# Tuning a minibinder against Hamiltosporidium frataxin

The starting design is a 73-residue helical minibinder that lies across a sheet of strands on frataxin from Hamiltosporidium. No assay backs what follows: the structures and every effect on binding are model predictions.

Target: MIPNTLPHTLYTQLANKTLSNIYDYLDNQNIDSTLDYTNSVITYKVAGIGDYVFNKQPPLQQLWVSSPLSGPSHFECKDKQFIENKSKEEITGFIKKEIESIINKRNKR

Starting binder: DNLENRLSEEDIKRLRRAFEALLREHGIPDEEIEEYVDWGVDILVALVKNGIITLEEAEKRVEVYVRELLAAR

Predicted starting complex, target first:
Amino acid sequence: MIPNTLPHTLYTQLANKTLSNIYDYLDNQNIDSTLDYTNSVITYKVAGIGDYVFNKQPPLQQLWVSSPLSGPSHFECKDKQFIENKSKEEITGFIKKEIESIINKRNKR
Amino acid sequence: DNLENRLSEEDIKRLRRAFEALLREHGIPDEEIEEYVDWGVDILVALVKNGIITLEEAEKRVEVYVRELLAAR
Repeated sequence: MIPNTLPHTLYTQLANKTLSNIYDYLDNQNIDSTLDYTNSVITYKVAGIGDYVFNKQPPLQQLWVSSPLSGPSHFECKDKQFIENKSKEEITGFIKKEIESIINKRNKR
Repeated sequence: DNLENRLSEEDIKRLRRAFEALLREHGIPDEEIEEYVDWGVDILVALVKNGIITLEEAEKRVEVYVRELLAAR
């Protein structure tokens, strides 16, 4: 069974909570960066690496990520999570993995 | 502050019209267009305001975002 689209209010609630969690995670990272959350768009500028952008895409009930490392990714809302269809990665795990990679490279000394 | 990152009302209208035209060209129904344009413009505005791209780059990204939208449908 493939369910129809979620009620718009449920999608918005889940997306906003997910973005808030990502913001808090990024805000707690100790790397040379600038973090902003304006108009439901998270921008995370990492010195020497590039800029991450996270945004809602409500007509598709997705969250979109632009990564300076891996490029654009689209995460579909499934079972109250946002999952990239090909990789099956959940969006929070995706960003944690990339940030840990950045941190590990800087901390090898 | 970086004043180059500001967008005028006319700049925003131009971005909206570009989104609309390209979405119609690719067959997006009229009843869906306004919502897609609203969200596409919100993204571009945030990027310009945060100094991630210039207005000129935002205008070029309209096509990129439309292609990503079509691929994600």

Binder helix 2 makes most of the contacts. Glu35 and Tyr36 rest against target Pro59, Trp39 against target Lys56 and Pro58, and Ile43, Ala46 and Leu47 against target Asn55, Val41 and Val53, respectively. Binder Asn50 hydrogen bonds to target Asp36 and, through a backbone contact, to target Lys45. In the following loop, binder Ile52 meets target Thr43 and Asp51, while Glu68 on helix 3 leans on target Trp64.

Each trial makes one swap in the binder and is compared with the template, meaning the best design so far.

## Trial 1: Glu35Tyr

Glu35Tyr ranks level with the template and is not kept. Tyrosine lies against target Pro59 as glutamate does, suggesting that this contact needs no negative charge. Elsewhere, binder Leu69 gains contact with target Trp64, while binder Asn50 lets go of target Asp36.

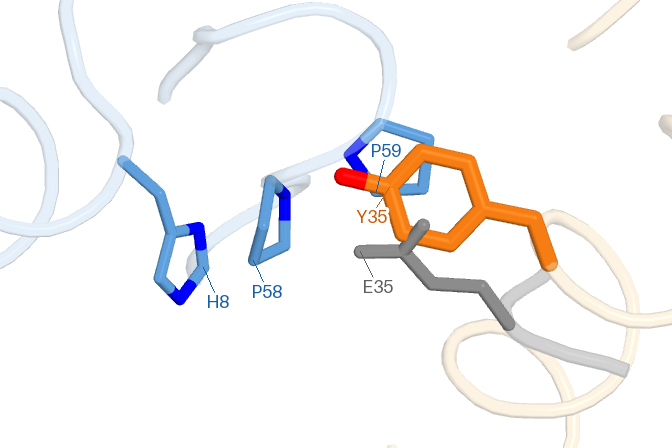
Glu35Tyr near target His8, Pro58 and Pro59, with the old side chain gray, the new one orange and target residues blue. Only one of the repeated predictions is pictured each time, with dashes for its possible hydrogen bonds; the text counts only contacts that most of the models share.

## Trial 2: Glu68Val

With Glu68Val, the design ranks lower. Glutamate rests against target Trp64, but the valine variant cannot be placed reliably, so there are no new contacts to read. Valine is shorter, cannot hydrogen bond through its side chain and is less suited to a helix; any of these might matter.

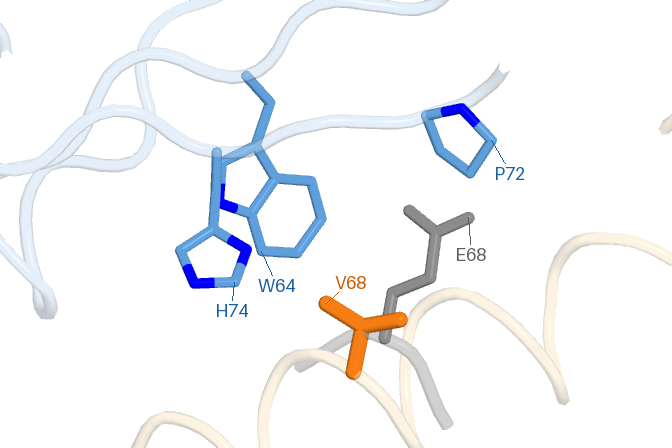
Glu68Val with target Trp64, Pro72 and His74.

## Trial 3: Tyr36His

Tyr36His leaves the ranking essentially unchanged, so the template stays. Histidine keeps the contact with target Pro59, plausibly because either flat ring can lie against a proline. Binder Trp39 adds a hydrogen bond to the backbone of target Lys56 and contact with target Gln57, and binder Leu69 settles against target Trp64, all without a net benefit.

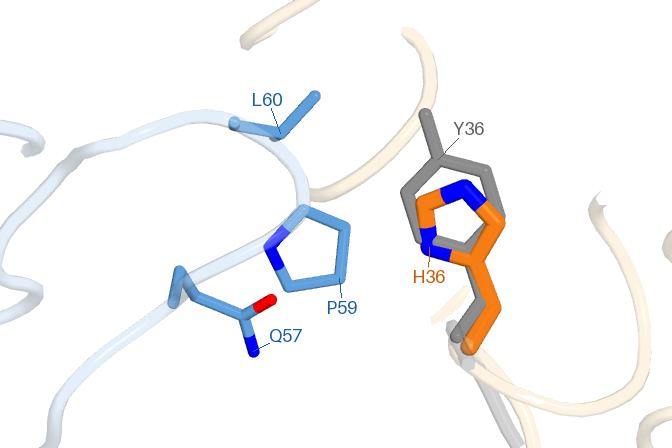
Tyr36His beside target Gln57, Pro59 and Leu60.

## Trial 4: Leu69Lys

Leu69Lys is predicted to weaken binding. The leucine, on helix 3, only grazes target Gln57, Leu60 and Trp64, yet with lysine the model finds no dependable binding arrangement. A charge may be unwelcome beside these largely nonpolar neighbors, even where contact is light.

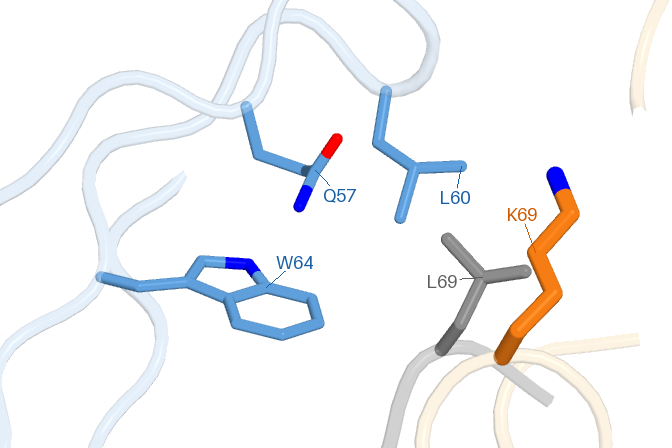
Leu69Lys laid onto the earlier design's pose, with target Gln57, Leu60 and Trp64.

## Trial 5: Ile43Ala

The Ile43Ala variant ranks below the template. Isoleucine sits against target Asn55 near the middle of the helix 2 contact strip, and cutting it to a methyl group leaves the docking uncertain. My inference is that its bulk helps seat the helix on the sheet.

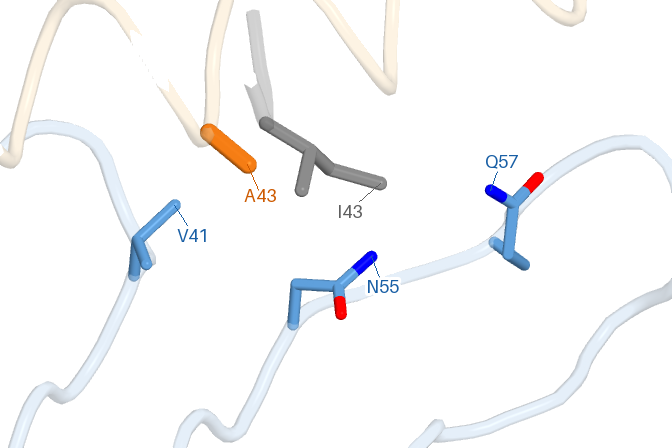
Ile43Ala with target Val41, Asn55 and Gln57.

## Trial 6: Tyr36Phe

Tyr36Phe makes no appreciable difference to predicted binding and is not carried forward. Phenylalanine covers target Pro59 just as tyrosine does. Taken with the histidine result, this suggests that the ring supplies the contact and the hydroxyl is dispensable.

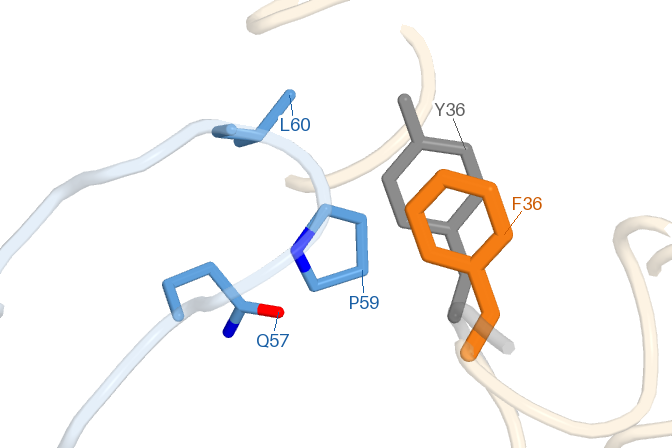
Tyr36Phe next to target Gln57, Pro59 and Leu60.

## Trial 7: Glu68Leu

Predicted binding weakens with Glu68Leu. In place of glutamate's contact with target Trp64, we again get a binder with no trustworthy placement. Leucine is comfortable in helices and longer than valine, so the likelier shared problem is the missing carboxylate. A neighboring tryptophan does not automatically call for a greasier side chain.

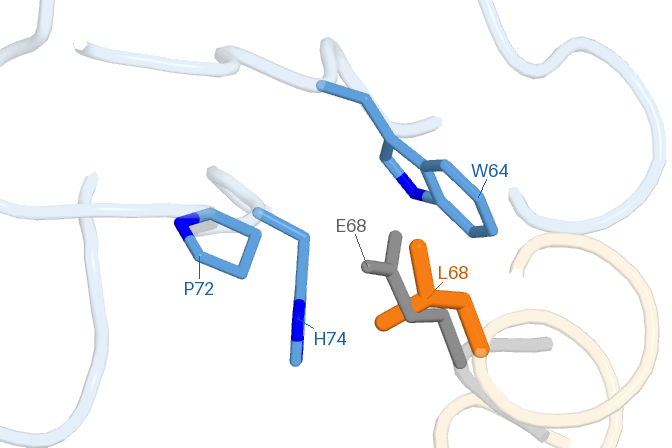
Leu in place of binder Glu68, with target Trp64, Pro72 and His74.

## Trial 8: Asn50Thr

Asn50Thr ranks far higher and becomes the template. Threonine gives up asparagine's hydrogen bond to target Asp36 but still touches that residue, keeps the backbone hydrogen bond with target Lys45, and adds contact with target Thr43. Binder Lys49 now forms a salt bridge with target Asp36 and a hydrogen bond to target Thr38, while binder Asp42 meets target Asn39.

The compact, branched side chain probably fits the sheet more closely and frees the target's aspartate for a charged partner. Giving up a hydrogen bond can pay when the surrounding contacts improve.

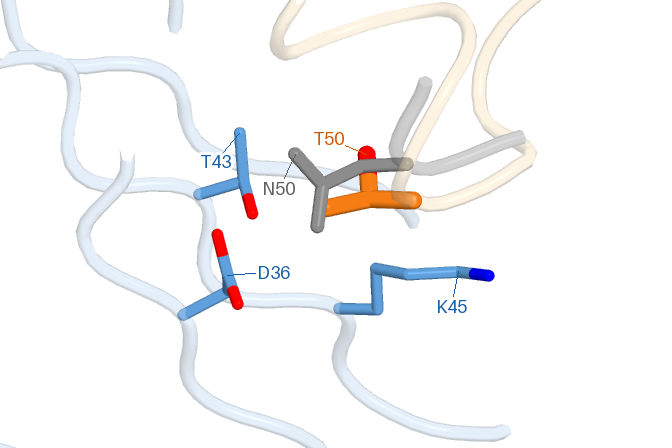
Asn50Thr among target Asp36, Thr43 and Lys45.

## Trial 9: Glu35Asp

Glu35Asp ranks lower than the new template. Aspartate keeps the charge but is one carbon shorter, and it only brushes target Pro59. Binder Trp39 shifts from target Lys56 and Pro58 to Gln57 and Trp64, and binder Tyr65 loses a hydrogen bond to target Gln57. Since tyrosine is tolerated at position 35, reach seems to matter more than charge.

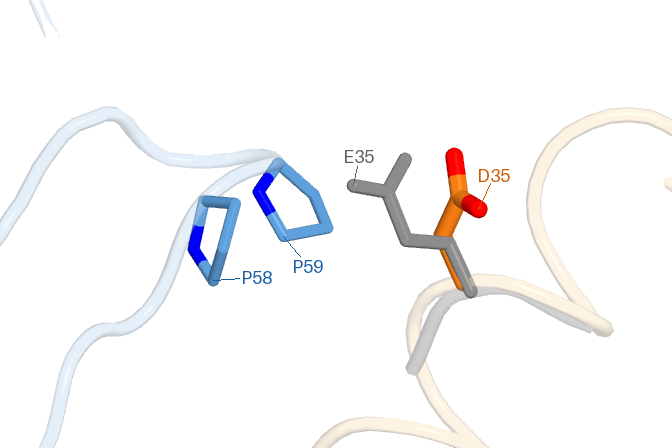
Glu35Asp beside target Pro58 and Pro59.

## Trial 10: Leu69Lys

On the Thr50 template, Leu69Lys is predicted to weaken binding sharply. Leucine here makes full contact with target Gln57, Leu60 and Trp64, and lysine again leaves the complex without a reliable arrangement. The snugger site may make a charge harder to accommodate than in trial 4.

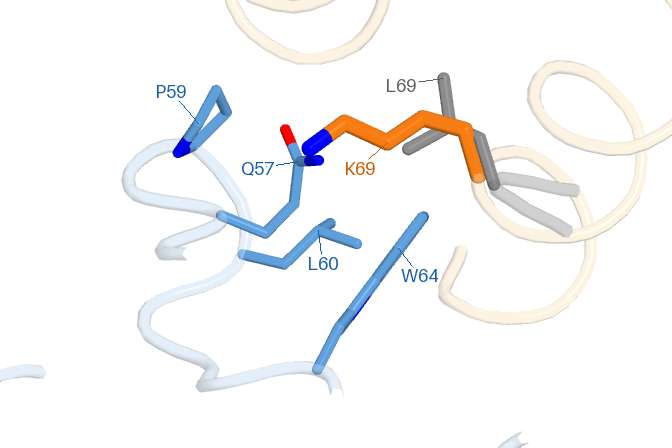
Leu69Lys overlaid on the earlier design's pose, with target Gln57, Pro59, Leu60 and Trp64.

## Trial 11: Trp39Ala

Trp39Ala is predicted to strengthen binding, and it joins Thr50 in the template. Tryptophan presses against target Ser40, Lys56 and Pro58, whereas alanine only skims target Lys56, Gln57 and Pro58. Binder Ala72 also loses contact with target Trp64.

These losses do not explain the gain. Perhaps the large ring crowds this end of the interface, or alanine steadies helix 2.

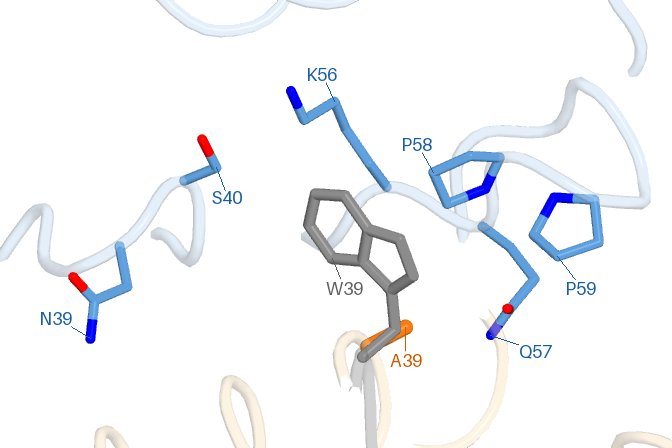
Trp39Ala with target Asn39, Ser40, Lys56, Gln57, Pro58 and Pro59.

## Trial 12: Ile43Leu

Ile43Leu ranks about even with the template, which keeps isoleucine. Leucine has the same size and nonpolar character, and it maintains the contact with target Asn55. Binder Glu35 gains a hydrogen bond to target His8, while binder Lys49 loses its salt bridge to target Asp36 and hydrogen bond to target Thr38. Those changes may offset each other.

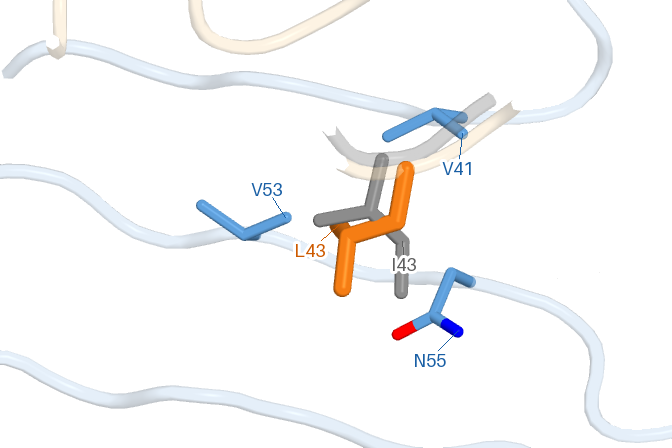
Ile43Leu over target Val41, Val53 and Asn55.

## Trial 13: Arg73Leu

Predicted binding holds steady with Arg73Leu, and the swap is left out. The binder's terminal arginine hardly reaches target Leu60, while leucine makes proper nonpolar contact with it. The hydrogen bond from binder Glu35 to target His8 appears here too. A contact at a possibly mobile chain end may simply be worth little.

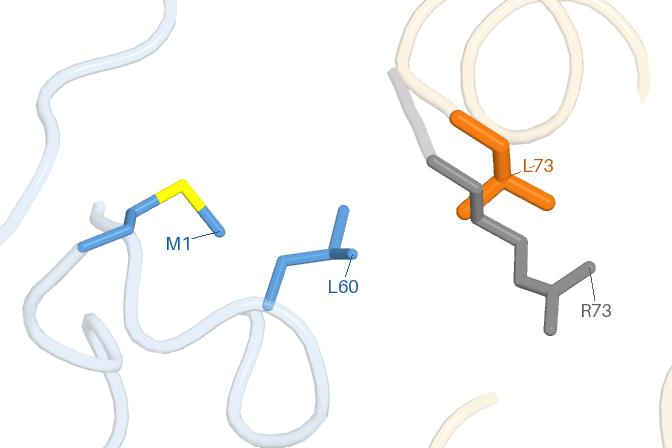
Arg73Leu near target Met1 and Leu60.

## Trial 14: Leu69Asn

Leu69Asn ranks far lower. Asparagine keeps leucine's contact with target Trp64 but not those with target Gln57 and Leu60. Its neighbors suffer too: binder Tyr65 comes off target Trp64, and binder Glu68 loses its hydrogen bond and contact with target His74. As with lysine, a polar group seems a poor match for this patch, and here the disturbance spreads along helix 3.

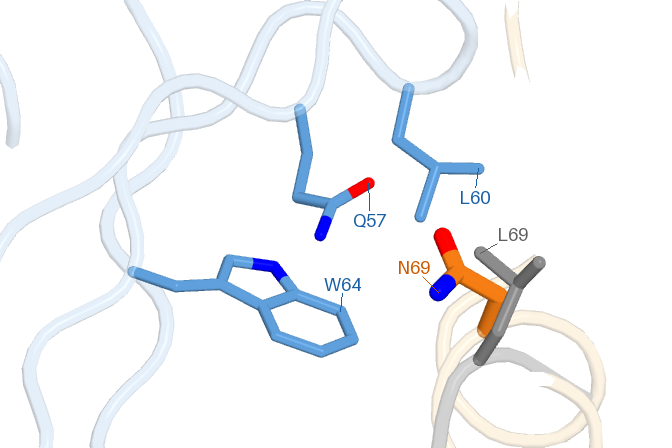
Leu69Asn with target Gln57, Leu60 and Trp64.

## Trial 15: Ile43Ser

Ile43Ser is predicted to weaken binding greatly. Where isoleucine sits firmly against target Asn55, serine makes only glancing contact with it and target Val41. Binder Asp42 leaves target Asn39, and binder Lys49 loses its bonds to target Asp36 and Thr38. A new hydrogen bond from binder Tyr65 to target Asn55 does not compensate. Like alanine, serine probably leaves the site underfilled.

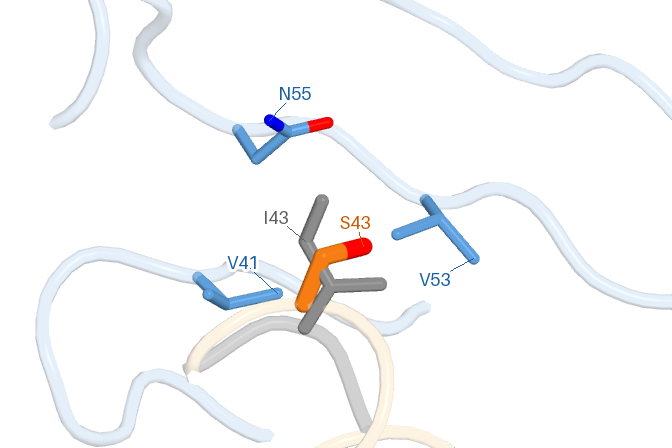
Ile43Ser with target Val41, Val53 and Asn55.

## Trial 16: Leu69Val

With Leu69Val, the design ranks higher, and the template now carries Ala39, Thr50 and Val69. Valine keeps target Trp64 and gives up target Gln57 and Leu60, while binder Ala72 regains contact with target Trp64.

Asparagine makes the same direct contact with the opposite result, so side chain chemistry is the likely difference. A smaller group that stays nonpolar may let helix 3 settle against the tryptophan.

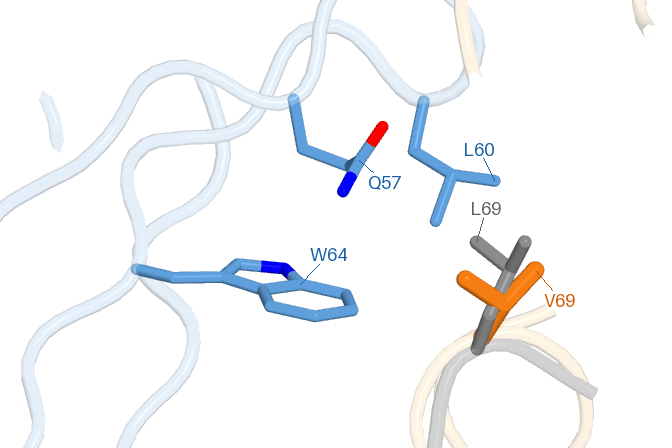
Leu69Val beside target Gln57, Leu60 and Trp64.

## Trial 17: Ile43Phe

Ile43Phe ranks below the template and is dropped. Phenylalanine retains target Asn55 and also reaches target Val53, but binder Lys49 loses its salt bridge to target Asp36 and all contact with target Thr38. Leucine breaks the same polar bonds without penalty, so their loss is unlikely to be the whole explanation. The ring may be too bulky for helix 2 to sit well.

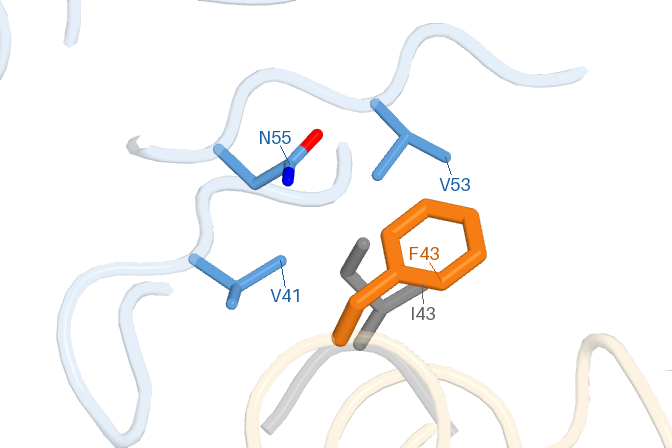
Ile43Phe over target Val41, Val53 and Asn55.

## What this target wants from a binder

The best design overall combines Trp39Ala, Asn50Thr and Leu69Val. It ranks far above the start, and its interface is predicted with confidence.

Final binder: DNLENRLSEEDIKRLRRAFEALLREHGIPDEEIEEYVDAGVDILVALVKTGIITLEEAEKRVEVYVREVLAAR

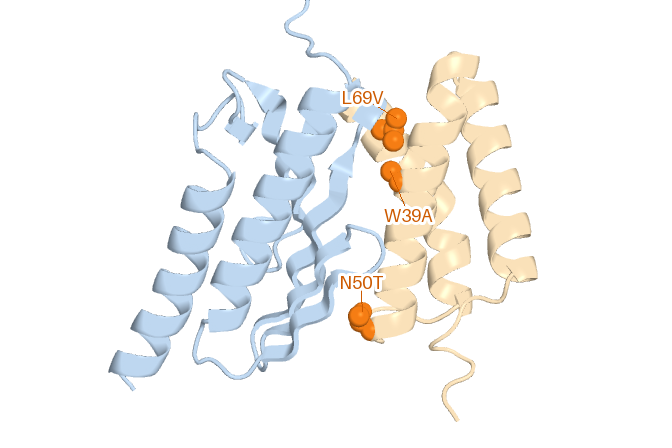
The final complex, with the target pale blue, the binder pale orange and side chains that differ from the start as orange spheres.

Along helix 2, the predictions favor a medium-sized aliphatic residue, isoleucine or leucine, at binder position 43 against target Asn55. Binder Ala46, Leu47 and Ile52 continue the nonpolar strip over the sheet, though none is varied here. Threonine at binder position 50 brings the largest predicted gain, touching target Asp36 and Thr43 while binder Lys49 pairs with target Asp36 and Thr38.

Near target Pro59, the predictions favor a side chain with reach at binder position 35 and accept any of the tested rings at 36. At binder position 39, alanine is preferred to tryptophan.

Helix 3 gathers around target Trp64 with Tyr65, Glu68, Val69 and Ala72. The predictions favor a compact nonpolar residue at binder position 69 and glutamate at 68, where its hydrogen bond to target His74 may explain the preference.

On the binder, they argue against aspartate at 35, very small or bulky aromatic residues at 43, aliphatic replacements at 68, and polar or charged groups at 69.